# A helical minibinder against a MarR-type domain

A glycine lies in one helix of this binding site, and with no side chain in the way, a partner can come close to its backbone. It belongs to the target, an HTH MarR-type domain-containing protein from Bacillota.

Target sequence: MEELNKDNQLKDNVEVARLFLQVLGLFKHKVIKIFEDTGVTGLQAMTMGIIHKEKRMKMTELSRKLTLSNSTVSGIVDRLEKQGIVERERSCEDRRVVYVKISPKFNETHEDIHKLIQENTVNIMKKGTPEEINGIVDSLTTLKRLLGEQDK

The starting design was a helical minibinder of 92 residues: MSEAERDLKDARAFVLNKFRGYADQLIELAESGALSKEAARRLRSLLRSPEFEESKKRLVDSARDEDEALRIYFRGEGADLLAKAVIRAKAQ

Structure prediction before any mutation:
Amino acid sequence: MEELNKDNQLKDNVEVARLFLQVLGLFKHKVIKIFEDTGVTGLQAMTMGIIHKEKRMKMTELSRKLTLSNSTVSGIVDRLEKQGIVERERSCEDRRVVYVKISPKFNETHEDIHKLIQENTVNIMKKGTPEEINGIVDSLTTLKRLLGEQDK
Amino acid sequence: MSEAERDLKDARAFVLNKFRGYADQLIELAESGALSKEAARRLRSLLRSPEFEESKKRLVDSARDEDEALRIYFRGEGADLLAKAVIRAKAQ
Repeated sequence: MEELNKDNQLKDNVEVARLFLQVLGLFKHKVIKIFEDTGVTGLQAMTMGIIHKEKRMKMTELSRKLTLSNSTVSGIVDRLEKQGIVERERSCEDRRVVYVKISPKFNETHEDIHKLIQENTVNIMKKGTPEEINGIVDSLTTLKRLLGEQDK
Repeated sequence: MSEAERDLKDARAFVLNKFRGYADQLIELAESGALSKEAARRLRSLLRSPEFEESKKRLVDSARDEDEALRIYFRGEGADLLAKAVIRAKAQ
């Protein structure tokens, strides 16, 4: 009896982890689709997201994070630069080092991107019943607490 | 090459490289003690085999445009290949 309860709980824990990762992947994909509506490809949107996390990023580091060759990444950056989304910047200290950053002008005209992501998420949630939404809130609140406790 | 063809090629490369990274991480986990030494050796052999490489390529090449290729990545559509390899490596 105790052995069967341990097996059932392990299966439930594995299912929670599986569903969480699936939901995370679906959410990330929806965010990428919002960027694509602004006129970029999915891979360009991912590239923008990686660069956005830093003030600026070395081209070689960008290639490593995307797991693509330097020439491939240079091509992606060329297209983003042509669209006015990113800018290249050569290091003053080592001219062989090239940085890339999100264009200040692009940031000014798209400062509402977080609002667009929030609005899209809210619109998706409107398809759920109030009972379903309350359940999601309760479950996510519990998961947030459990993840925060792992730091101890 | 058209822009659409380039986008698909780049997305396929991205997805394939991420699969390779996940396979490498799985091998490292197995070799660090998650599996027996024998099972870890078999897992490395399976995940480094030409057959596994071809299976990954076939999955990614099924994508007909950039969006389909990236969907493979975001939805984790290679997980079955990795899971089958682990099951096989654990079996004598």

Every structure and binding effect described here was computed, and none was measured. Each variant altered the working design, meaning the best one so far, and was compared with it.

## The charged rim and the surface around target Gly42

The first variant changed binder glutamate 3 to glycine and aspartate 67 to proline. These had formed salt bridges with target Arg79 and Lys33, respectively. Predicted affinity was much lower than the starting design's. No reliable bound structure emerged, but both changes removed a charge, and glycine and proline each tend to destabilize helices.

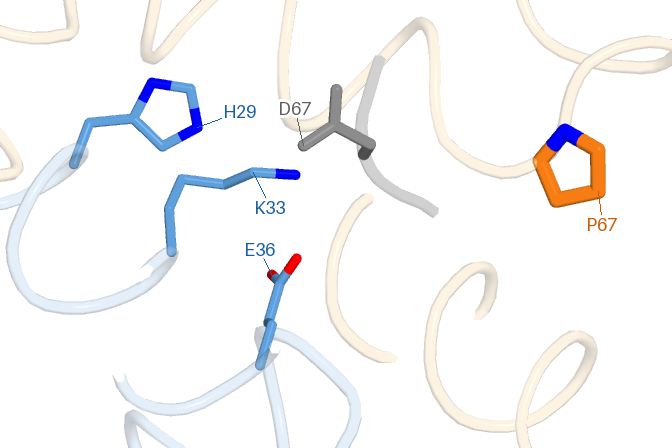
Aspartate 67 to proline, overlaid on the earlier design's pose near target His29, Lys33 and Glu36, with the old side chain gray, the new one orange and target residues blue. Here and below, any dashes link polar atoms that lie close in one sampled model; some don't hold up in repeat predictions, and the text doesn't count them.

Next, binder aspartate 7 to methionine came with glutamate 66 to aspartate. Asp7 had paired with target Arg79, while Glu66 lay against target Thr41 and Gly42, hydrogen bonding to Thr41 and the backbone of Gly42 and Leu43. Engagement was expected to be severely impaired. Met7 traded its salt bridge for contact with Thr41, and Asp66 missed the Leu43 backbone, perhaps because it was one carbon too short.

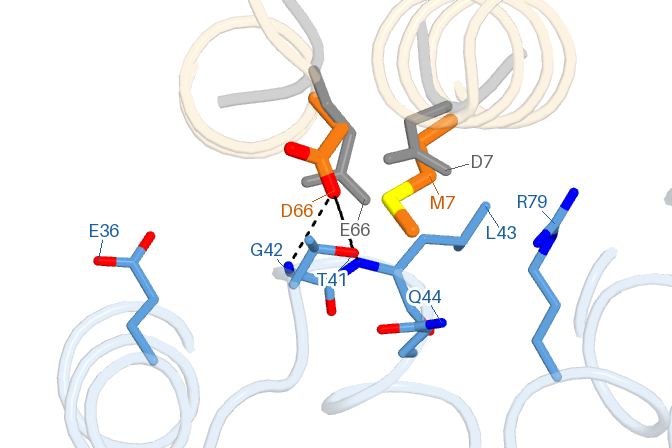
Glutamate 66 to aspartate and aspartate 7 to methionine, with target Glu36, Thr41, Gly42, Leu43, Gln44 and Arg79.

In the binder's first helix, alanine 11 to leucine was paired with alanine 13 to glutamate. The alanines had grazed target Leu43 and Leu68, respectively. In silico, affinity declined. Glu13 rested on Leu68 and Leu11 made only glancing contacts, while binder Glu66 lost its hold on target Thr41 and Leu43. The added bulk may have nudged the binder out of position.

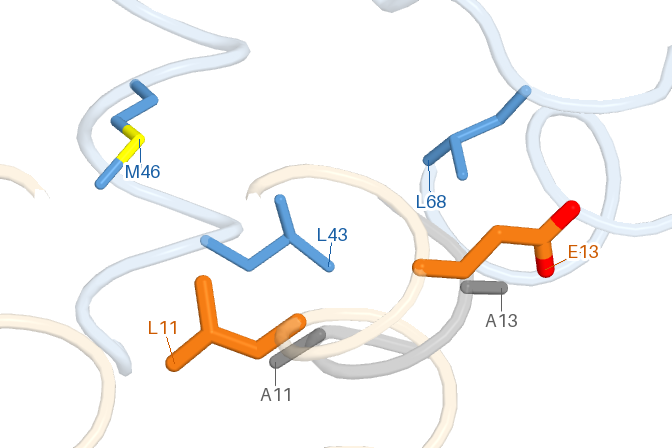
Alanine 11 to leucine and alanine 13 to glutamate, with target Leu43, Met46 and Leu68.

Binder lysine 18 to threonine was then tried with glutamate 66, beside target Gly42, to isoleucine. Lys18 had hydrogen bonded to the backbone of target Lys65 and leaned on Thr67. Predicted affinity was far lower, and the binder's placement was uncertain. Isoleucine has no side-chain hydrogen bonds to offer, and threonine lacks lysine's reach, so either could have contributed.

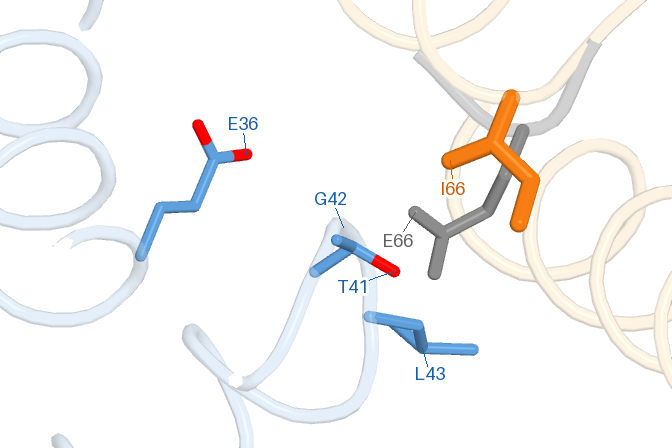
Glutamate 66 to isoleucine, with target Glu36, Thr41, Gly42 and Leu43.

## Around target Met46 and the Lys65 backbone

Another variant changed binder phenylalanine 14 to methionine and alanine 79 to isoleucine. Phe14 had sat against target Leu43, Met46 and Leu66, whereas Ala79, in the fifth helix, had no lasting contact. Engagement was expected to be enhanced, and this became the working design.

Met14 settled on target Met46 and Leu68, and Ile79 reached target Arg18 and Leu21. Binder Asp80 gained a salt bridge to that arginine, and both Asp80 and the Gly76 backbone hydrogen bonded to target Gln22. The salt bridges to target Arg79 disappeared. The broader interface plausibly outweighed that loss, though neither change was tested alone.

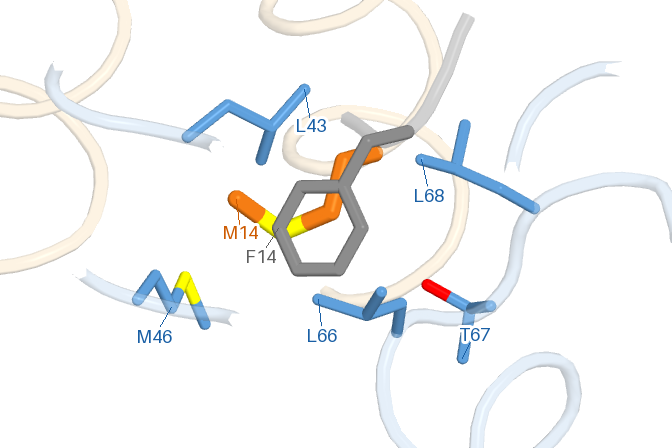
Phenylalanine 14 to methionine, with target Leu43, Met46, Leu66, Thr67 and Leu68.

Binder lysine 18, still bonded to the target Lys65 backbone, was changed to glutamine, along with leucine 46, which had no regular target contact, to isoleucine. Computed affinity fell sharply. Neither new residue held the target, and binder Gly76 lost its bond to target Gln22. Glutamine, shorter and uncharged, may have been a poor substitute for lysine.

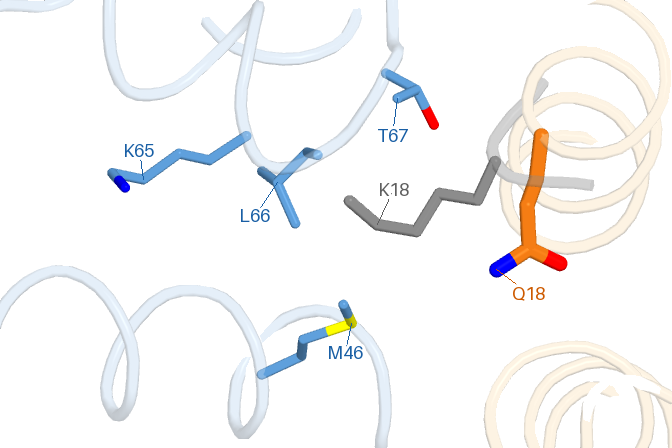
Lysine 18 to glutamine, with target Met46, Lys65, Leu66 and Thr67.

The binder's two backbone-bonding residues were changed together again, lysine 18 to asparagine and glutamate 66 to proline. Predicted affinity was much lower. Asn18 bonded to target Thr67 instead of Lys65, and Pro66 made no sustained contact. Losing both grips on the backbone probably mattered more than a recovered salt bridge to target Arg79.

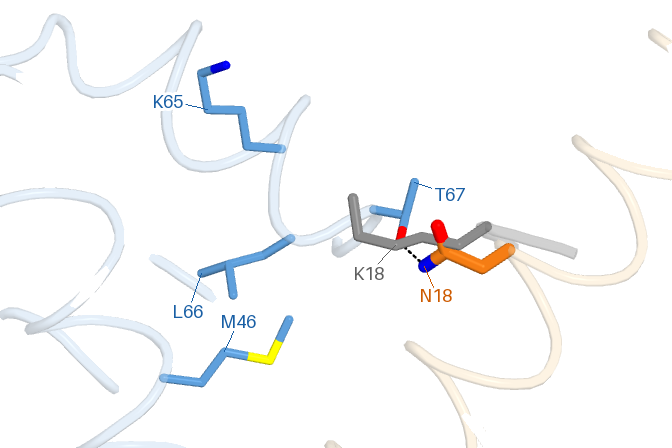
Lysine 18 to asparagine, with target Met46, Lys65, Leu66 and Thr67.

Binder glutamate 66 to leucine followed, with alanine 83 to tryptophan. Glu66 had bonded to the target backbone at Gly42 and Leu43, and Ala83 had touched target Arg18. The model pointed to severely impaired engagement. Leu66 met target Leu43 and Trp83 met target Val14, but binder Lys18 and Gly76 lost their hydrogen bonds. Nonpolar contact apparently could not replace the polar network.

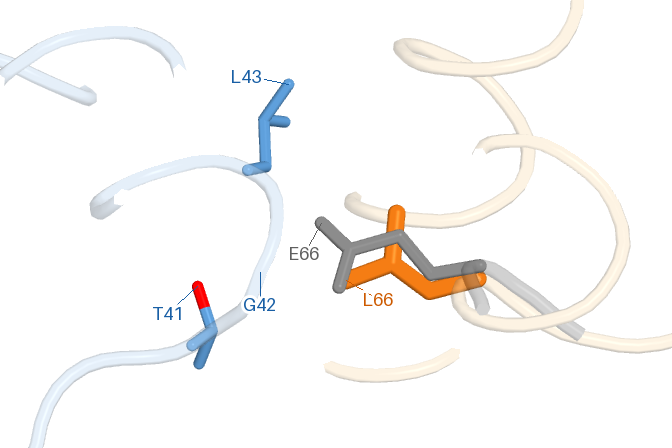
Glutamate 66 to leucine, with target Thr41, Gly42 and Leu43.

## The His29 patch and its surroundings

Binder phenylalanine 74 to methionine came with lysine 90 to tyrosine. Phe74 had covered target Gly25, Lys28, His29, Ile32 and Met46, and Lys90 had touched target Leu10. In silico, affinity declined. Met74 kept those neighbors and Tyr90 added a hydrogen bond to target Asp7, but backbone hydrogen bonds with target Leu26 and Gln22 were lost. A flexible chain may have filled the patch less well than a flat ring.

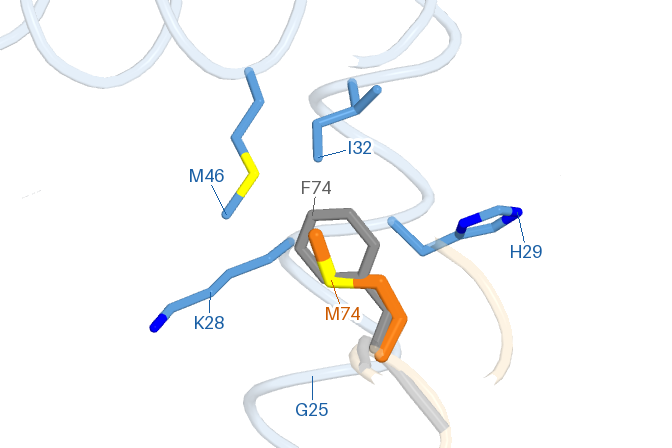
Phenylalanine 74 to methionine, with target Gly25, Lys28, His29, Ile32 and Met46.

Binder lysine 18 to threonine returned, now with isoleucine 79 to proline. The old residues had held target Lys65 and Thr67, and target Arg18 and Leu21, respectively. Predicted affinity was lower. Thr18 bonded only to Thr67, and Pro79 lost contact, likely weakening both regions. The milder drop hinted that Ile66 had contributed to the earlier threonine variant's result, although the backgrounds differed.

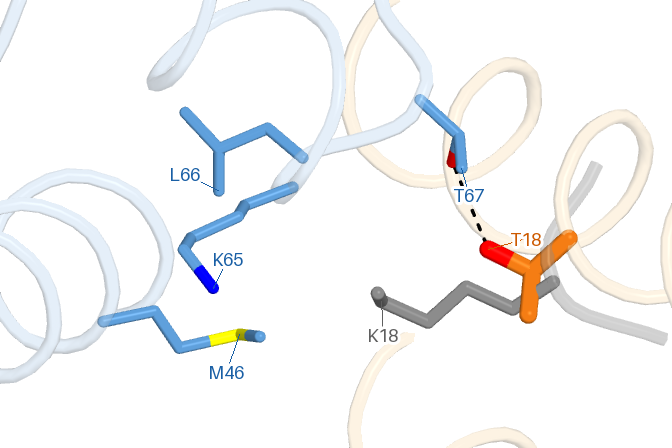
Lysine 18 to threonine, with target Met46, Lys65, Leu66 and Thr67.

Binder alanine 11, which brushed target Leu43, was changed to serine, and leucine 70, which rested on target Gly42, to arginine. Engagement was expected to be badly impaired. The modelled complex was too uncertain to read contacts from, but a long, charged arginine may have fitted poorly so close to the backbone.

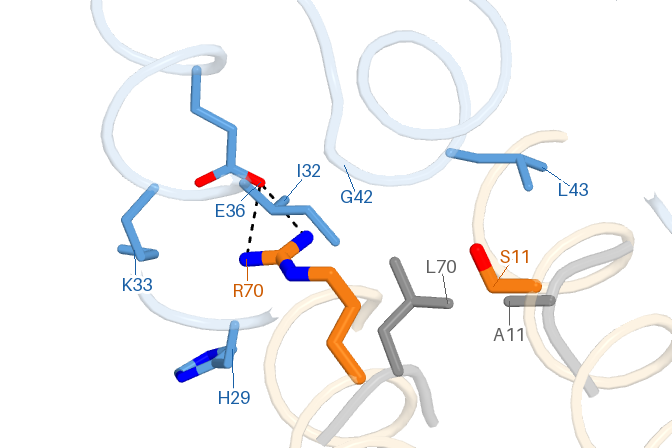
Leucine 70 to arginine and alanine 11 to serine, with target His29, Ile32, Lys33, Glu36, Gly42 and Leu43.

## From target Lys65 to the Leu10 helix

Binder lysine 18, the partner of target Lys65, was changed to glutamate, alongside valine 86, which skimmed target Val14, to isoleucine. Computed affinity dropped steeply, with no dependable pose. Lysine can donate a hydrogen bond to a backbone carbonyl, whereas a carboxylate would be expected to repel one.

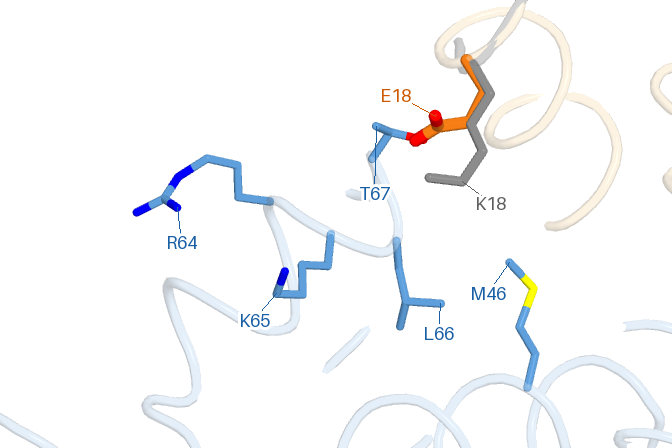
Lysine 18 to glutamate, overlaid on the earlier design's pose, with target Met46, Arg64, Lys65, Leu66 and Thr67.

Binder lysine 18 to tyrosine was combined with arginine 75 to lysine, at a position that had leaned on target Leu26. Predicted affinity was far lower. Tyr18 kept the bond to target Lys65 but lost contact with Thr67, and Lys75 only grazed target Gln22. That backbone bond was evidently not enough by itself. Lysine's charge and shape, or arginine's packing, may also have counted.

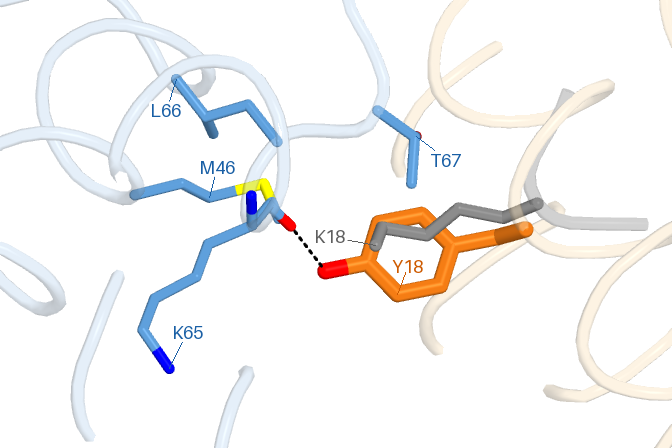
Lysine 18 to tyrosine, with target Met46, Lys65, Leu66 and Thr67.

Near the binder's C-terminus, isoleucine 87 to leucine came with lysine 90 to alanine. Ile87 had no consistent contact, and Lys90 had touched target Leu10. Engagement was expected to be enhanced, so both changes were carried forward. Leu87 nestled against target Leu10, Lys11 and Val14, while Ala90 hardly reached Leu10. Leucine branches farther from the backbone and suits helices better than isoleucine, which may have helped, as might the room left by alanine.

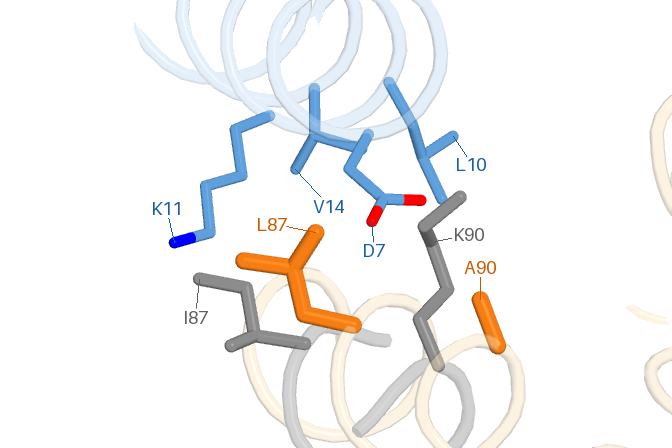
Isoleucine 87 to leucine and lysine 90 to alanine, with target Asp7, Leu10, Lys11 and Val14.

## Target Thr72 and the His29 patch

Binder aspartate 10, which touched target Thr72, was changed to phenylalanine, and phenylalanine 74, spread across the His29 patch, to leucine. In silico, affinity declined. Phe10 added contact with target Ile76, but Leu74 retained only target His29 and Ile32, suggesting that it was too small for the surface.

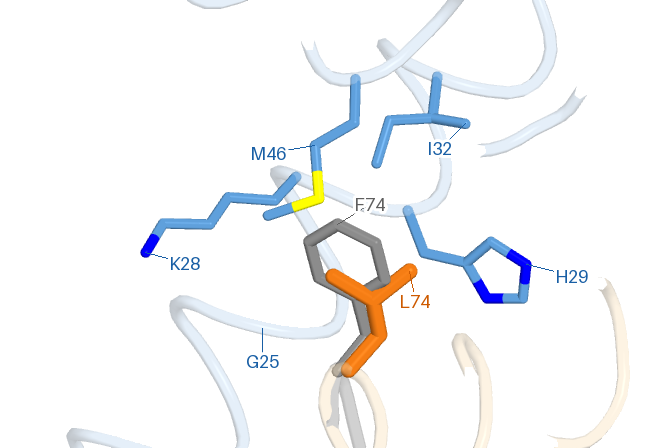
Phenylalanine 74 to leucine, with target Gly25, Lys28, His29, Ile32 and Met46.

## What the target wants

The best design carried Met14, Ile79, Leu87 and Ala90. It had a confidently modelled interface and better predicted binding than the start.

Final sequence: MSEAERDLKDARAMVLNKFRGYADQLIELAESGALSKEAARRLRSLLRSPEFEESKKRLVDSARDEDEALRIYFRGEGIDLLAKAVLRAAAQ

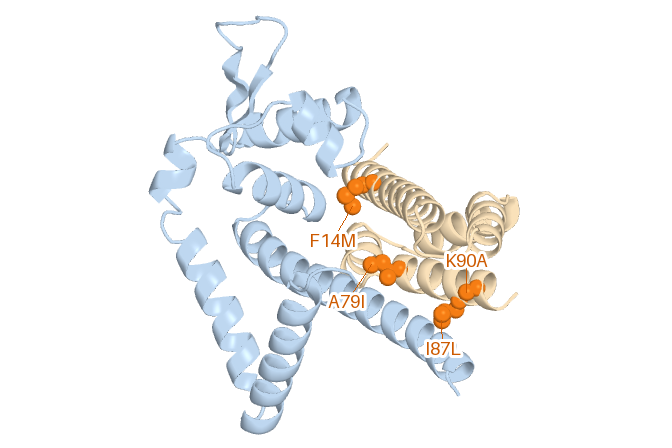
The whole final complex, with the target pale blue, the binder pale orange and side chains that differ from the start as orange spheres.

Changes always came in pairs, so individual preferences remain inferences. The predictions favor lysine at binder position 18, reaching the target Lys65 backbone, and glutamate at 66, bonding to the backbone of target Gly42 and Leu43. Every variant that replaced either fared worse.

They also favor nonpolar binder side chains of the appropriate shape: methionine at 14 against target Met46 and Leu68, leucine at 70 over Gly42, and phenylalanine at 74 across the His29 patch. Along the target helix running from Leu10 to Gln22, they favor binder Ile79 and Leu87 for packing, Ala90 nearby, and Asp80 pairing with target Arg18 and Gln22.

Salt bridges to target Arg79 appeared dispensable. The predictions argue against prolines in the contacting helices, arginine at binder position 70, and trading hydrogen bonds to the target's backbone for nonpolar bulk.